Side-chain replacements in a minibinder against a cupin domain-containing protein

Target, a cupin domain-containing protein from Gammaproteobacteria (possibly a single domain): MSALAMTHFHPDQFLLNDYAAGSLAGAVALPIAVHLEYCSRCRAESRQLEALGAQLFEDLDPVPVADGALERLMQCLEGKTPVAPITARPAPDGLPRVLRTLVPGGLDALGWKRMGSLRATRLRFGDATREVALHHITAGGKVLEHGHSGTEITVVLNGRFSDQDGLYQQGDFLVRGPDDVHRPVAAEDSDCLCLAVLDAPIRFAGLLGRIANPFMRIHPR

Starting minibinder, 89 residues: MDFKFIIDFVIELPAEMVDEEGQEQYEENAELFLMLTKNHEFRPEEKVLGFIRGFLKKFMSEEEADKLLEFIKTHSKEQISEVLEEIKS

Modelled complex:
Amino acid sequence: MSALAMTHFHPDQFLLNDYAAGSLAGAVALPIAVHLEYCSRCRAESRQLEALGAQLFEDLDPVPVADGALERLMQCLEGKTPVAPITARPAPDGLPRVLRTLVPGGLDALGWKRMGSLRATRLRFGDATREVALHHITAGGKVLEHGHSGTEITVVLNGRFSDQDGLYQQGDFLVRGPDDVHRPVAAEDSDCLCLAVLDAPIRFAGLLGRIANPFMRIHPR
Amino acid sequence: MDFKFIIDFVIELPAEMVDEEGQEQYEENAELFLMLTKNHEFRPEEKVLGFIRGFLKKFMSEEEADKLLEFIKTHSKEQISEVLEEIKS
Repeated sequence: MSALAMTHFHPDQFLLNDYAAGSLAGAVALPIAVHLEYCSRCRAESRQLEALGAQLFEDLDPVPVADGALERLMQCLEGKTPVAPITARPAPDGLPRVLRTLVPGGLDALGWKRMGSLRATRLRFGDATREVALHHITAGGKVLEHGHSGTEITVVLNGRFSDQDGLYQQGDFLVRGPDDVHRPVAAEDSDCLCLAVLDAPIRFAGLLGRIANPFMRIHPR
Repeated sequence: MDFKFIIDFVIELPAEMVDEEGQEQYEENAELFLMLTKNHEFRPEEKVLGFIRGFLKKFMSEEEADKLLEFIKTHSKEQISEVLEEIKS
């Protein structure tokens, strides 16, 4: 058993509240849902918030139905033969349940594009304004120092990476906003796989950034 | 589970079973149910099923709701759609 199963970086209270209320765009809800698969603290908090909503729902008055409607329904159900029980498909190794539909052939079936120690693949998610992607950094690999022109949400799926602000491990949930600059480095002992959700391109720092940044794009889909 | 399909069915079925007297209450319950099940694909399956069960219990007994849920779990989308069409007739 890993001694580091607990997560140390979490969605803030506003994100958890909005997630529980169902008010987030799907692309923002996805990384929170992934985090909840790893973080019992945030799962418990989210469950409490959802229970309050469910209580309000159950306090609403019952709805009368037309005479005989329930009898017809129950008879209709009895007239149909069950099919084989739906069994859960085996999960791809190392992937959270909520990501499985986005990676239908497993990680190796995705179209990865390599940029040095980093490779990335964009997932078809159906969000018009946000890119949903997987990022993979080879063990000990370094990503060029960069900032952000908007919001980037990152959840570590496997392995670890660090930057000047800390060490991040499986399940850790990070938000980087405008003016956040960092230089991610994957741990020496394992590759690092992350889910990334971006609403604007990253920006490389310094002189190199002045040359490259005008060509940086996100690819929502 | 295809929760988009199931939620659509669970909304549409009671709409065909309520009469004019129940219409306002149906709309109130349906609005809340849709709010609670928004982003269902990113919620635990158990939680989404709980909201579905709670909504169904506004229209039928606990036993009837459980029978319908078991039907949904053990039958094809075609068979589930046939139920809706038979109730509409």

The site was extended. In the starting model, the binder's loop after helix 2 lay against target residues Y19 to L30. Binder helices 2 and 3 met the stretch from target E50 to V65, while helices 1, 4 and 5 gathered around the target helix bearing L70, L73 and L77.

All structures here were computed, and every outcome is a prediction drawn from them rather than a measurement. Each variant was made by replacing binder residues in the working design, the best so far, and only improvements were carried forward.

1. Calculations indicated that K67E was neutral toward complex formation. In binder helix 4, K67 had rested against target M74. The glutamate gave up that contact and sat near the like charge of target E78, apparently at little cost.

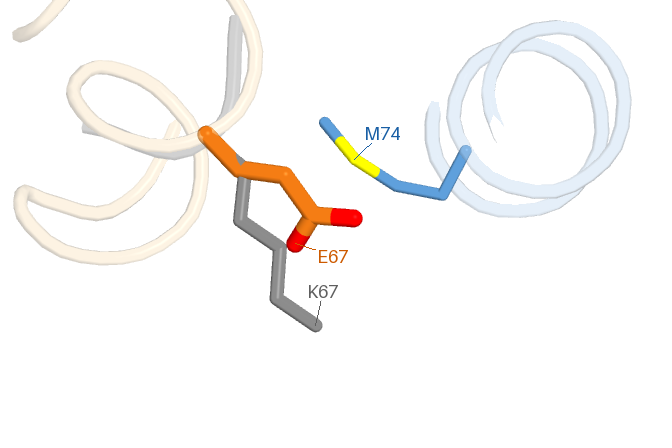
K67E beside target M74, with the old side chain gray, the new one orange and the target blue. In every panel, a dashed line is a polar contact in that particular model; the discussion ignores those that don't recur across predictions.

2. Predicted affinity after L36G, E41L and P44Q stood level with that of the working design. Glycine removed the packing of binder helix 2 position 36 against target G53 and F57, while loop positions 41 and 44 at most grazed the target before and after. The contacts did not explain why losing the leucine was tolerated.

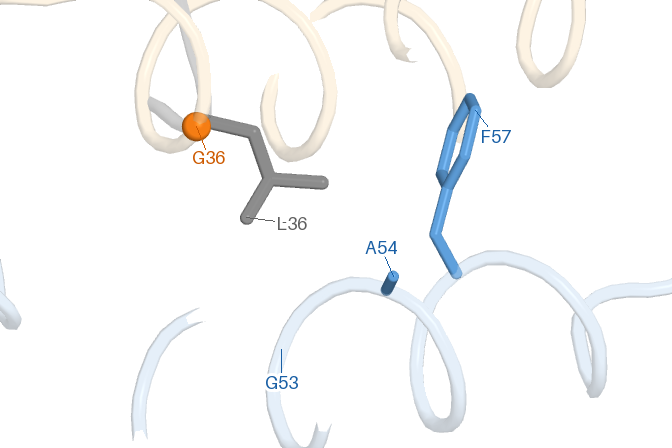
L36G with target G53, A54 and F57.

3. The variant carrying D19E, R43Q and I87L matched the working design in modelled binding. Binder loop residue R43 had hydrogen-bonded to the backbone of target Y19 and A20 and formed a salt bridge with target E50, whereas glutamine only brushed Y19. Binder K47 took up a salt bridge with E50, and binder E19 settled against target A66, which may have compensated. Binder L87 kept the isoleucine's contacts.

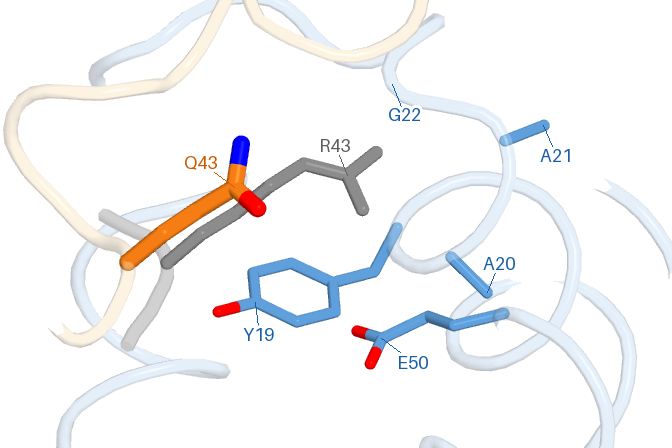
R43Q with target Y19, A20 and E50.

4. After F42L, K47Q and F51Y, the binder was predicted to bind tighter, and this became the working design. In the binder loop, L42 kept the backbone hydrogen bond to target Y19 and the packing against target G26, A29 and L30, trading target F125 for V98. In helix 3, Q47 and Y51 added hydrogen bonds to target E50, the tyrosine reaching its backbone. Better polar pairing or a better loop fit could account for the gain, but no replacement was tested alone.

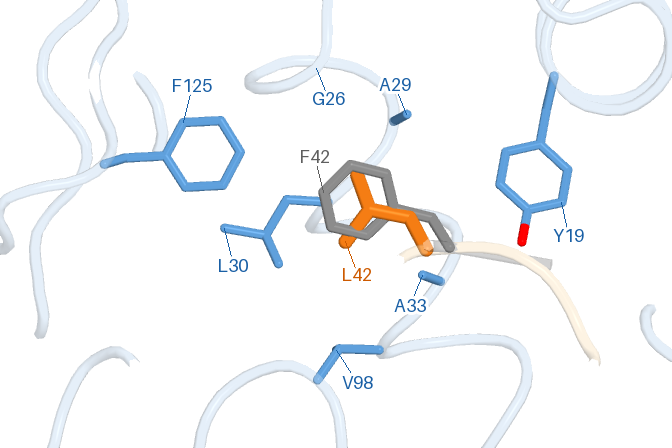
F42L among target Y19, G26, A29, L30, V98 and F125.

5. Following M17V, G54M and M60Y, the binder was expected to bind as strongly as before. The shorter V17 in helix 1 stayed against target V65 and A69 but no longer reached target L70 and L73. Binder Y60 extended to L73, and binder M54 lay against target A54 and F57, so losses and gains may have cancelled.

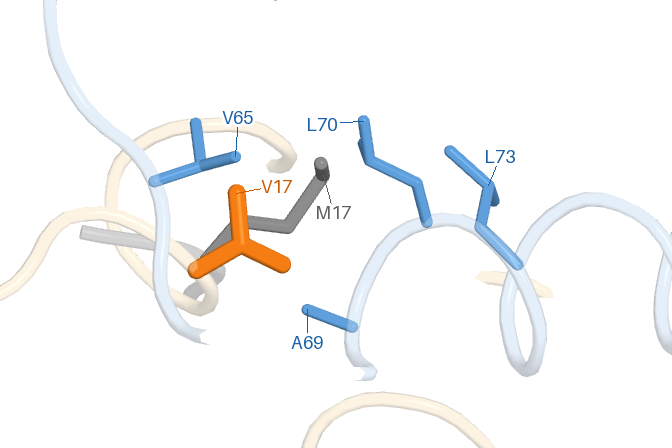
M17V with target V65, A69, L70 and L73.

6. For F33R, computed affinity declined from that of the working design. In binder helix 2, F33 had packed against target F57, whereas arginine found no stable partner. Nearby, binder N29 and L32 lost contact with target L60 and L56, respectively. This hydrophobic patch probably suited an aromatic ring better than a charged group.

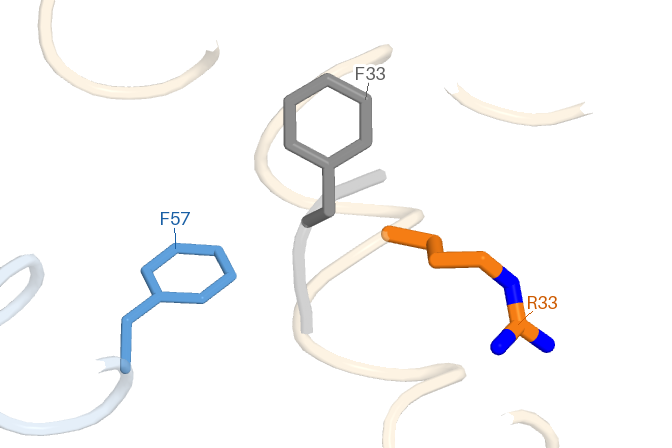
F33R beside target F57.

7. Calculations indicated that L68Q neither favored nor disfavored the complex. In binder helix 4, glutamine lay against target L77 as leucine had. Its methylene groups may have supplied enough nonpolar surface for that contact.

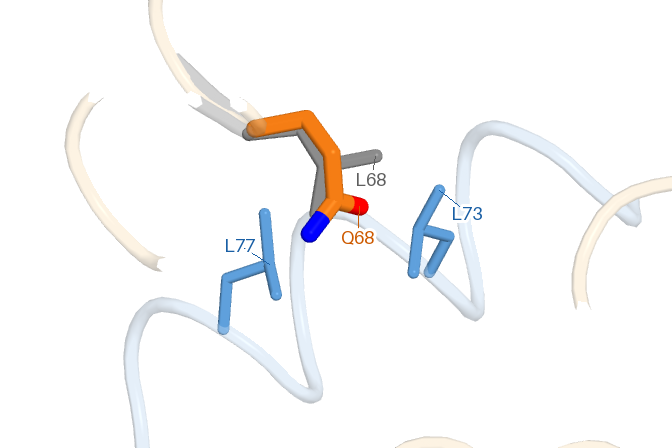
L68Q with target L73 and L77.

8. Predicted affinity after Y51H stood level with that of the working design. In binder helix 3, histidine remained against target E50 but lost the hydrogen bond to its backbone and the contact with target A54. A smaller aromatic ring appeared sufficient, even without that bond.

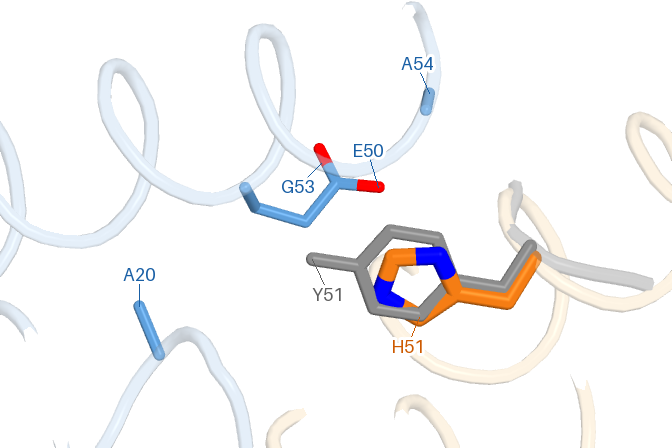
Y51H with target A20, E50, G53 and A54.

9. The variant carrying M35Q far outperformed the working design in modelled binding and took its place. In binder helix 2, M35 had only skimmed target A21 and G22. Glutamine hydrogen-bonded to the backbones of both and to target S23. An amide can both donate and accept hydrogen bonds, which probably let it satisfy polar groups where the target helix gives way to a loop.

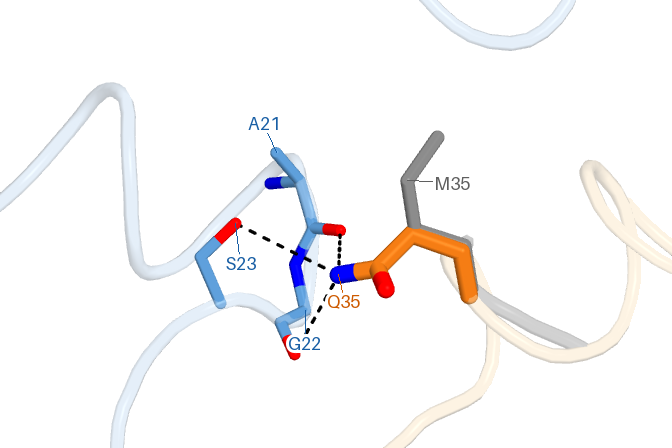
M35Q with target A21, G22 and S23.

10. After R43V, the binder was predicted to bind far more loosely. Valine in the binder loop still touched target Y19 but lost arginine's hydrogen bonds to the backbone of target Y19 and A20, along with the packing against A20. Those bonds cannot be the whole explanation, since variant 3 lost them without penalty. A short, branched, nonpolar residue may fit worse than glutamine, or the other differences between those designs may have mattered.

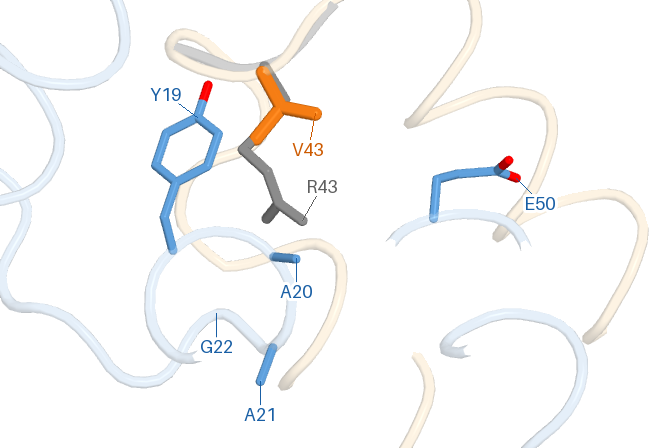
R43V with target Y19, A20 and E50.

11. Following L32M, K38Q and S89G, the binder was expected to bind more weakly. In helix 2, M32 kept target F57 but shifted from target L56 to L60. Binder Q38 stayed against target G22, and the terminal G89 lost a backbone hydrogen bond to target R72. Binder R43 also lost its hydrogen bond to target Y19 and its packing against target A20. The decline could not be assigned to one replacement.

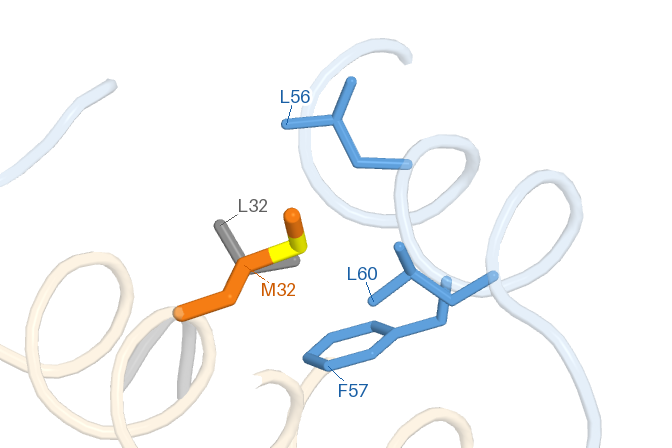
L32M with target L56, F57 and L60.

12. For L32K, computed affinity fell far below that of the working design. Binder L32 had covered target L56 and F57, while lysine reached only target L60. A turn along helix 2, binder Q35 lost its hydrogen bonds to the backbone of target A21 and G22. A charge at this nonpolar patch thus seemed to disturb the neighboring polar contacts too.

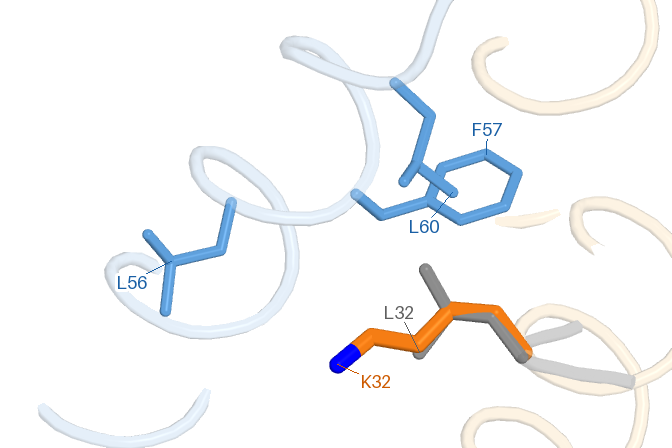
L32K with target L56, F57 and L60.

13. Calculations indicated that L42M disfavored complex formation. The binder loop kept its backbone hydrogen bond to target Y19 and its contact with target L30, but methionine left target G26, A29 and V98 for F125. Branched leucine probably filled this pocket more snugly than the flexible, unbranched chain.

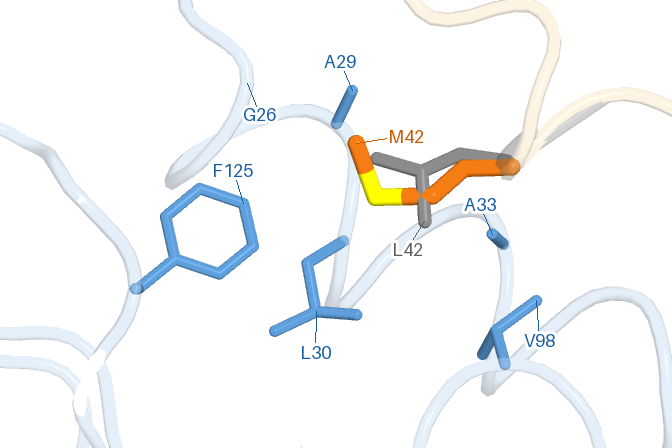
L42M among target G26, A29, L30, V98 and F125.

14. Predicted affinity after S89A stood level with that of the working design. The binder's last residue lost its backbone hydrogen bond to target R72 and kept only a glancing contact. Chain ends are often mobile, so that bond may have been worth little.

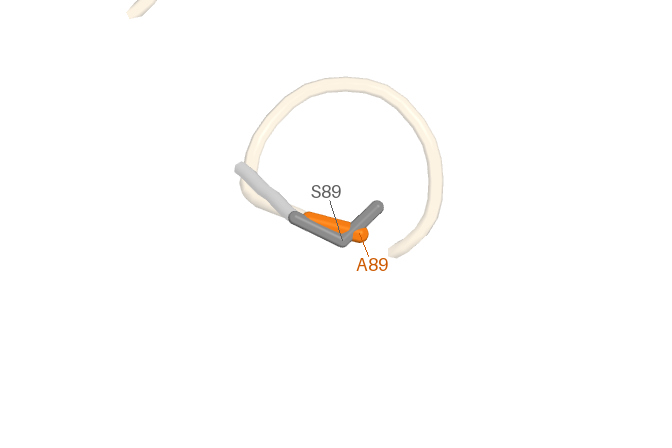
S89A, with no target residue near enough to be drawn.

15. The variant carrying V18P underperformed the working design in modelled binding. In the loop after binder helix 1, proline touched target V63 as valine had. Binder D19 gained contacts with target P64, but binder V83 and I87 lost theirs with target C76 and R72, respectively. Proline's restricted backbone may have shifted how the helices sat, since the local contact did not explain the decline.

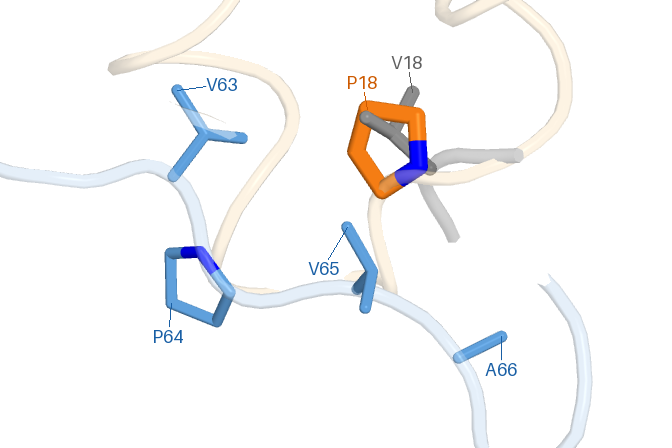
V18P with target V63, P64, V65 and A66.

16. After L13P, L42M and Q79N, the binder was predicted to bind far more loosely. Binder P13 still met target L73, and binder N79 kept the hydrogen bond to the backbone of target T81. Binder M42, already unfavorable alone, again lost target G26 and V98. Proline lacks the backbone NH that a helix uses, so strain in helix 1 plausibly deepened the loss, though it was not tested separately.

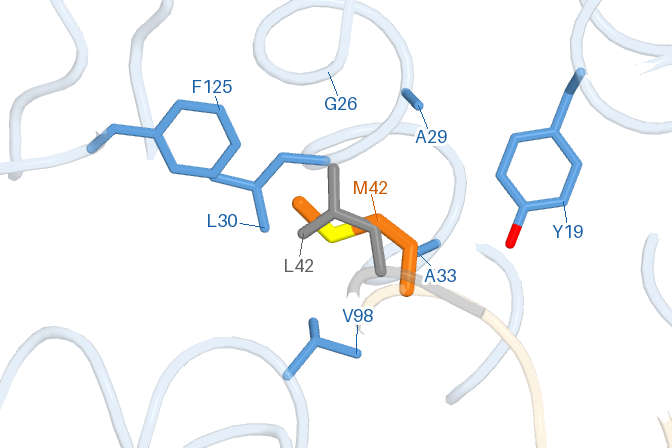
L42M among target Y19, A29, L30, A33 and F125.

17. Following L32K, L42R and E86Y, the binder was expected to bind much more weakly. Binder R42 lost the pocket contacts and the backbone bond to target Y19, merely grazing target F125. In helix 5, Y86 gave up the salt bridge to target K80. Binder K32 this time kept target L56 and F57 and paired with target D59, yet binder Q35 again lost its bonds to the target backbone. L32K had been very costly alone, leaving the share of the other replacements uncertain.

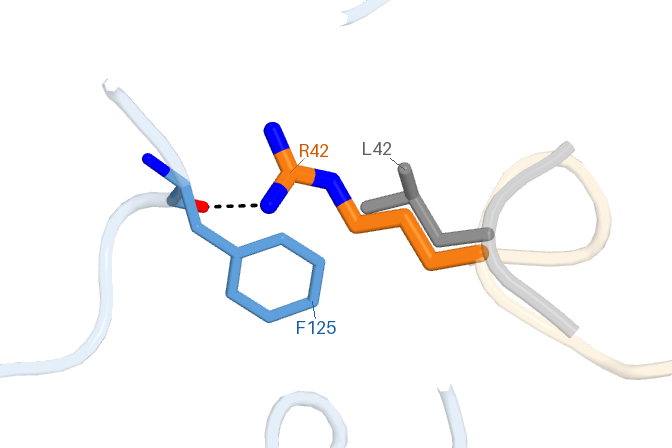
L42R near target F125, with the old binder laid onto the new pose.

18. For Y51M, computed affinity declined from that of the working design. In binder helix 3, methionine preserved the packing against target E50, G53 and A54 but lost the tyrosine's hydrogen bond, which in this working design went to the backbone of target A20. Because histidine had earlier been tolerated without a hydrogen bond, losing the ring may have mattered as much or more.

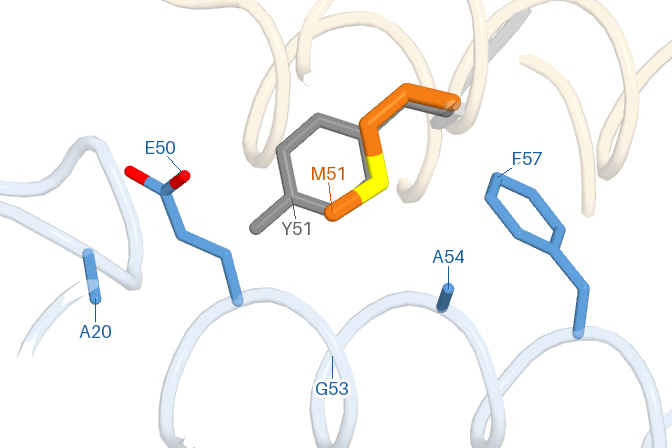
Y51M with target A20, E50, G53, A54 and F57.

The best design was variant 9, which carried M35Q, F42L, K47Q and F51Y. It ranked far above the start in predicted binding, and its interface was modelled with confidence.

Final sequence: MDFKFIIDFVIELPAEMVDEEGQEQYEENAELFLQLTKNHELRPEEQVLGYIRGFLKKFMSEEEADKLLEFIKTHSKEQISEVLEEIKS

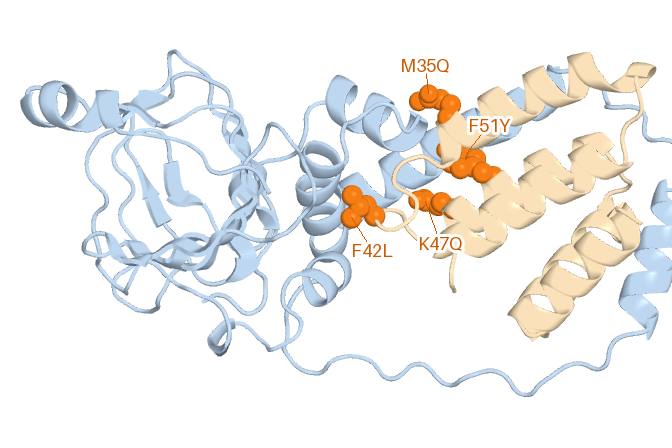
The final complex, with the target pale blue, the binder pale orange and the side chains that differ from the start as orange spheres.

The predictions favored a binder that met target Y19 to S23 with polar side chains and covered the nonpolar patches on either side. On the polar stretch, they favored glutamine at binder position 35, the only gain traced to a single replacement, and arginine at 43, although glutamine passed there in an earlier combination. Against target L56 and F57, they favored leucine at binder position 32 and phenylalanine at 33. Leucine at binder position 42 suited the pocket around target A29 and L30, and an aromatic ring at binder position 51 suited the surface at target E50.

The models argued against positive charge at binder positions 32 and 33, valine at 43, methionine at 42 or 51, and proline at 18. Proline at 13 and arginine at 42 were also suspect, though seen only in combinations. Binder positions 67, 68 and 89 accepted the replacements tried, with no predicted gain or loss.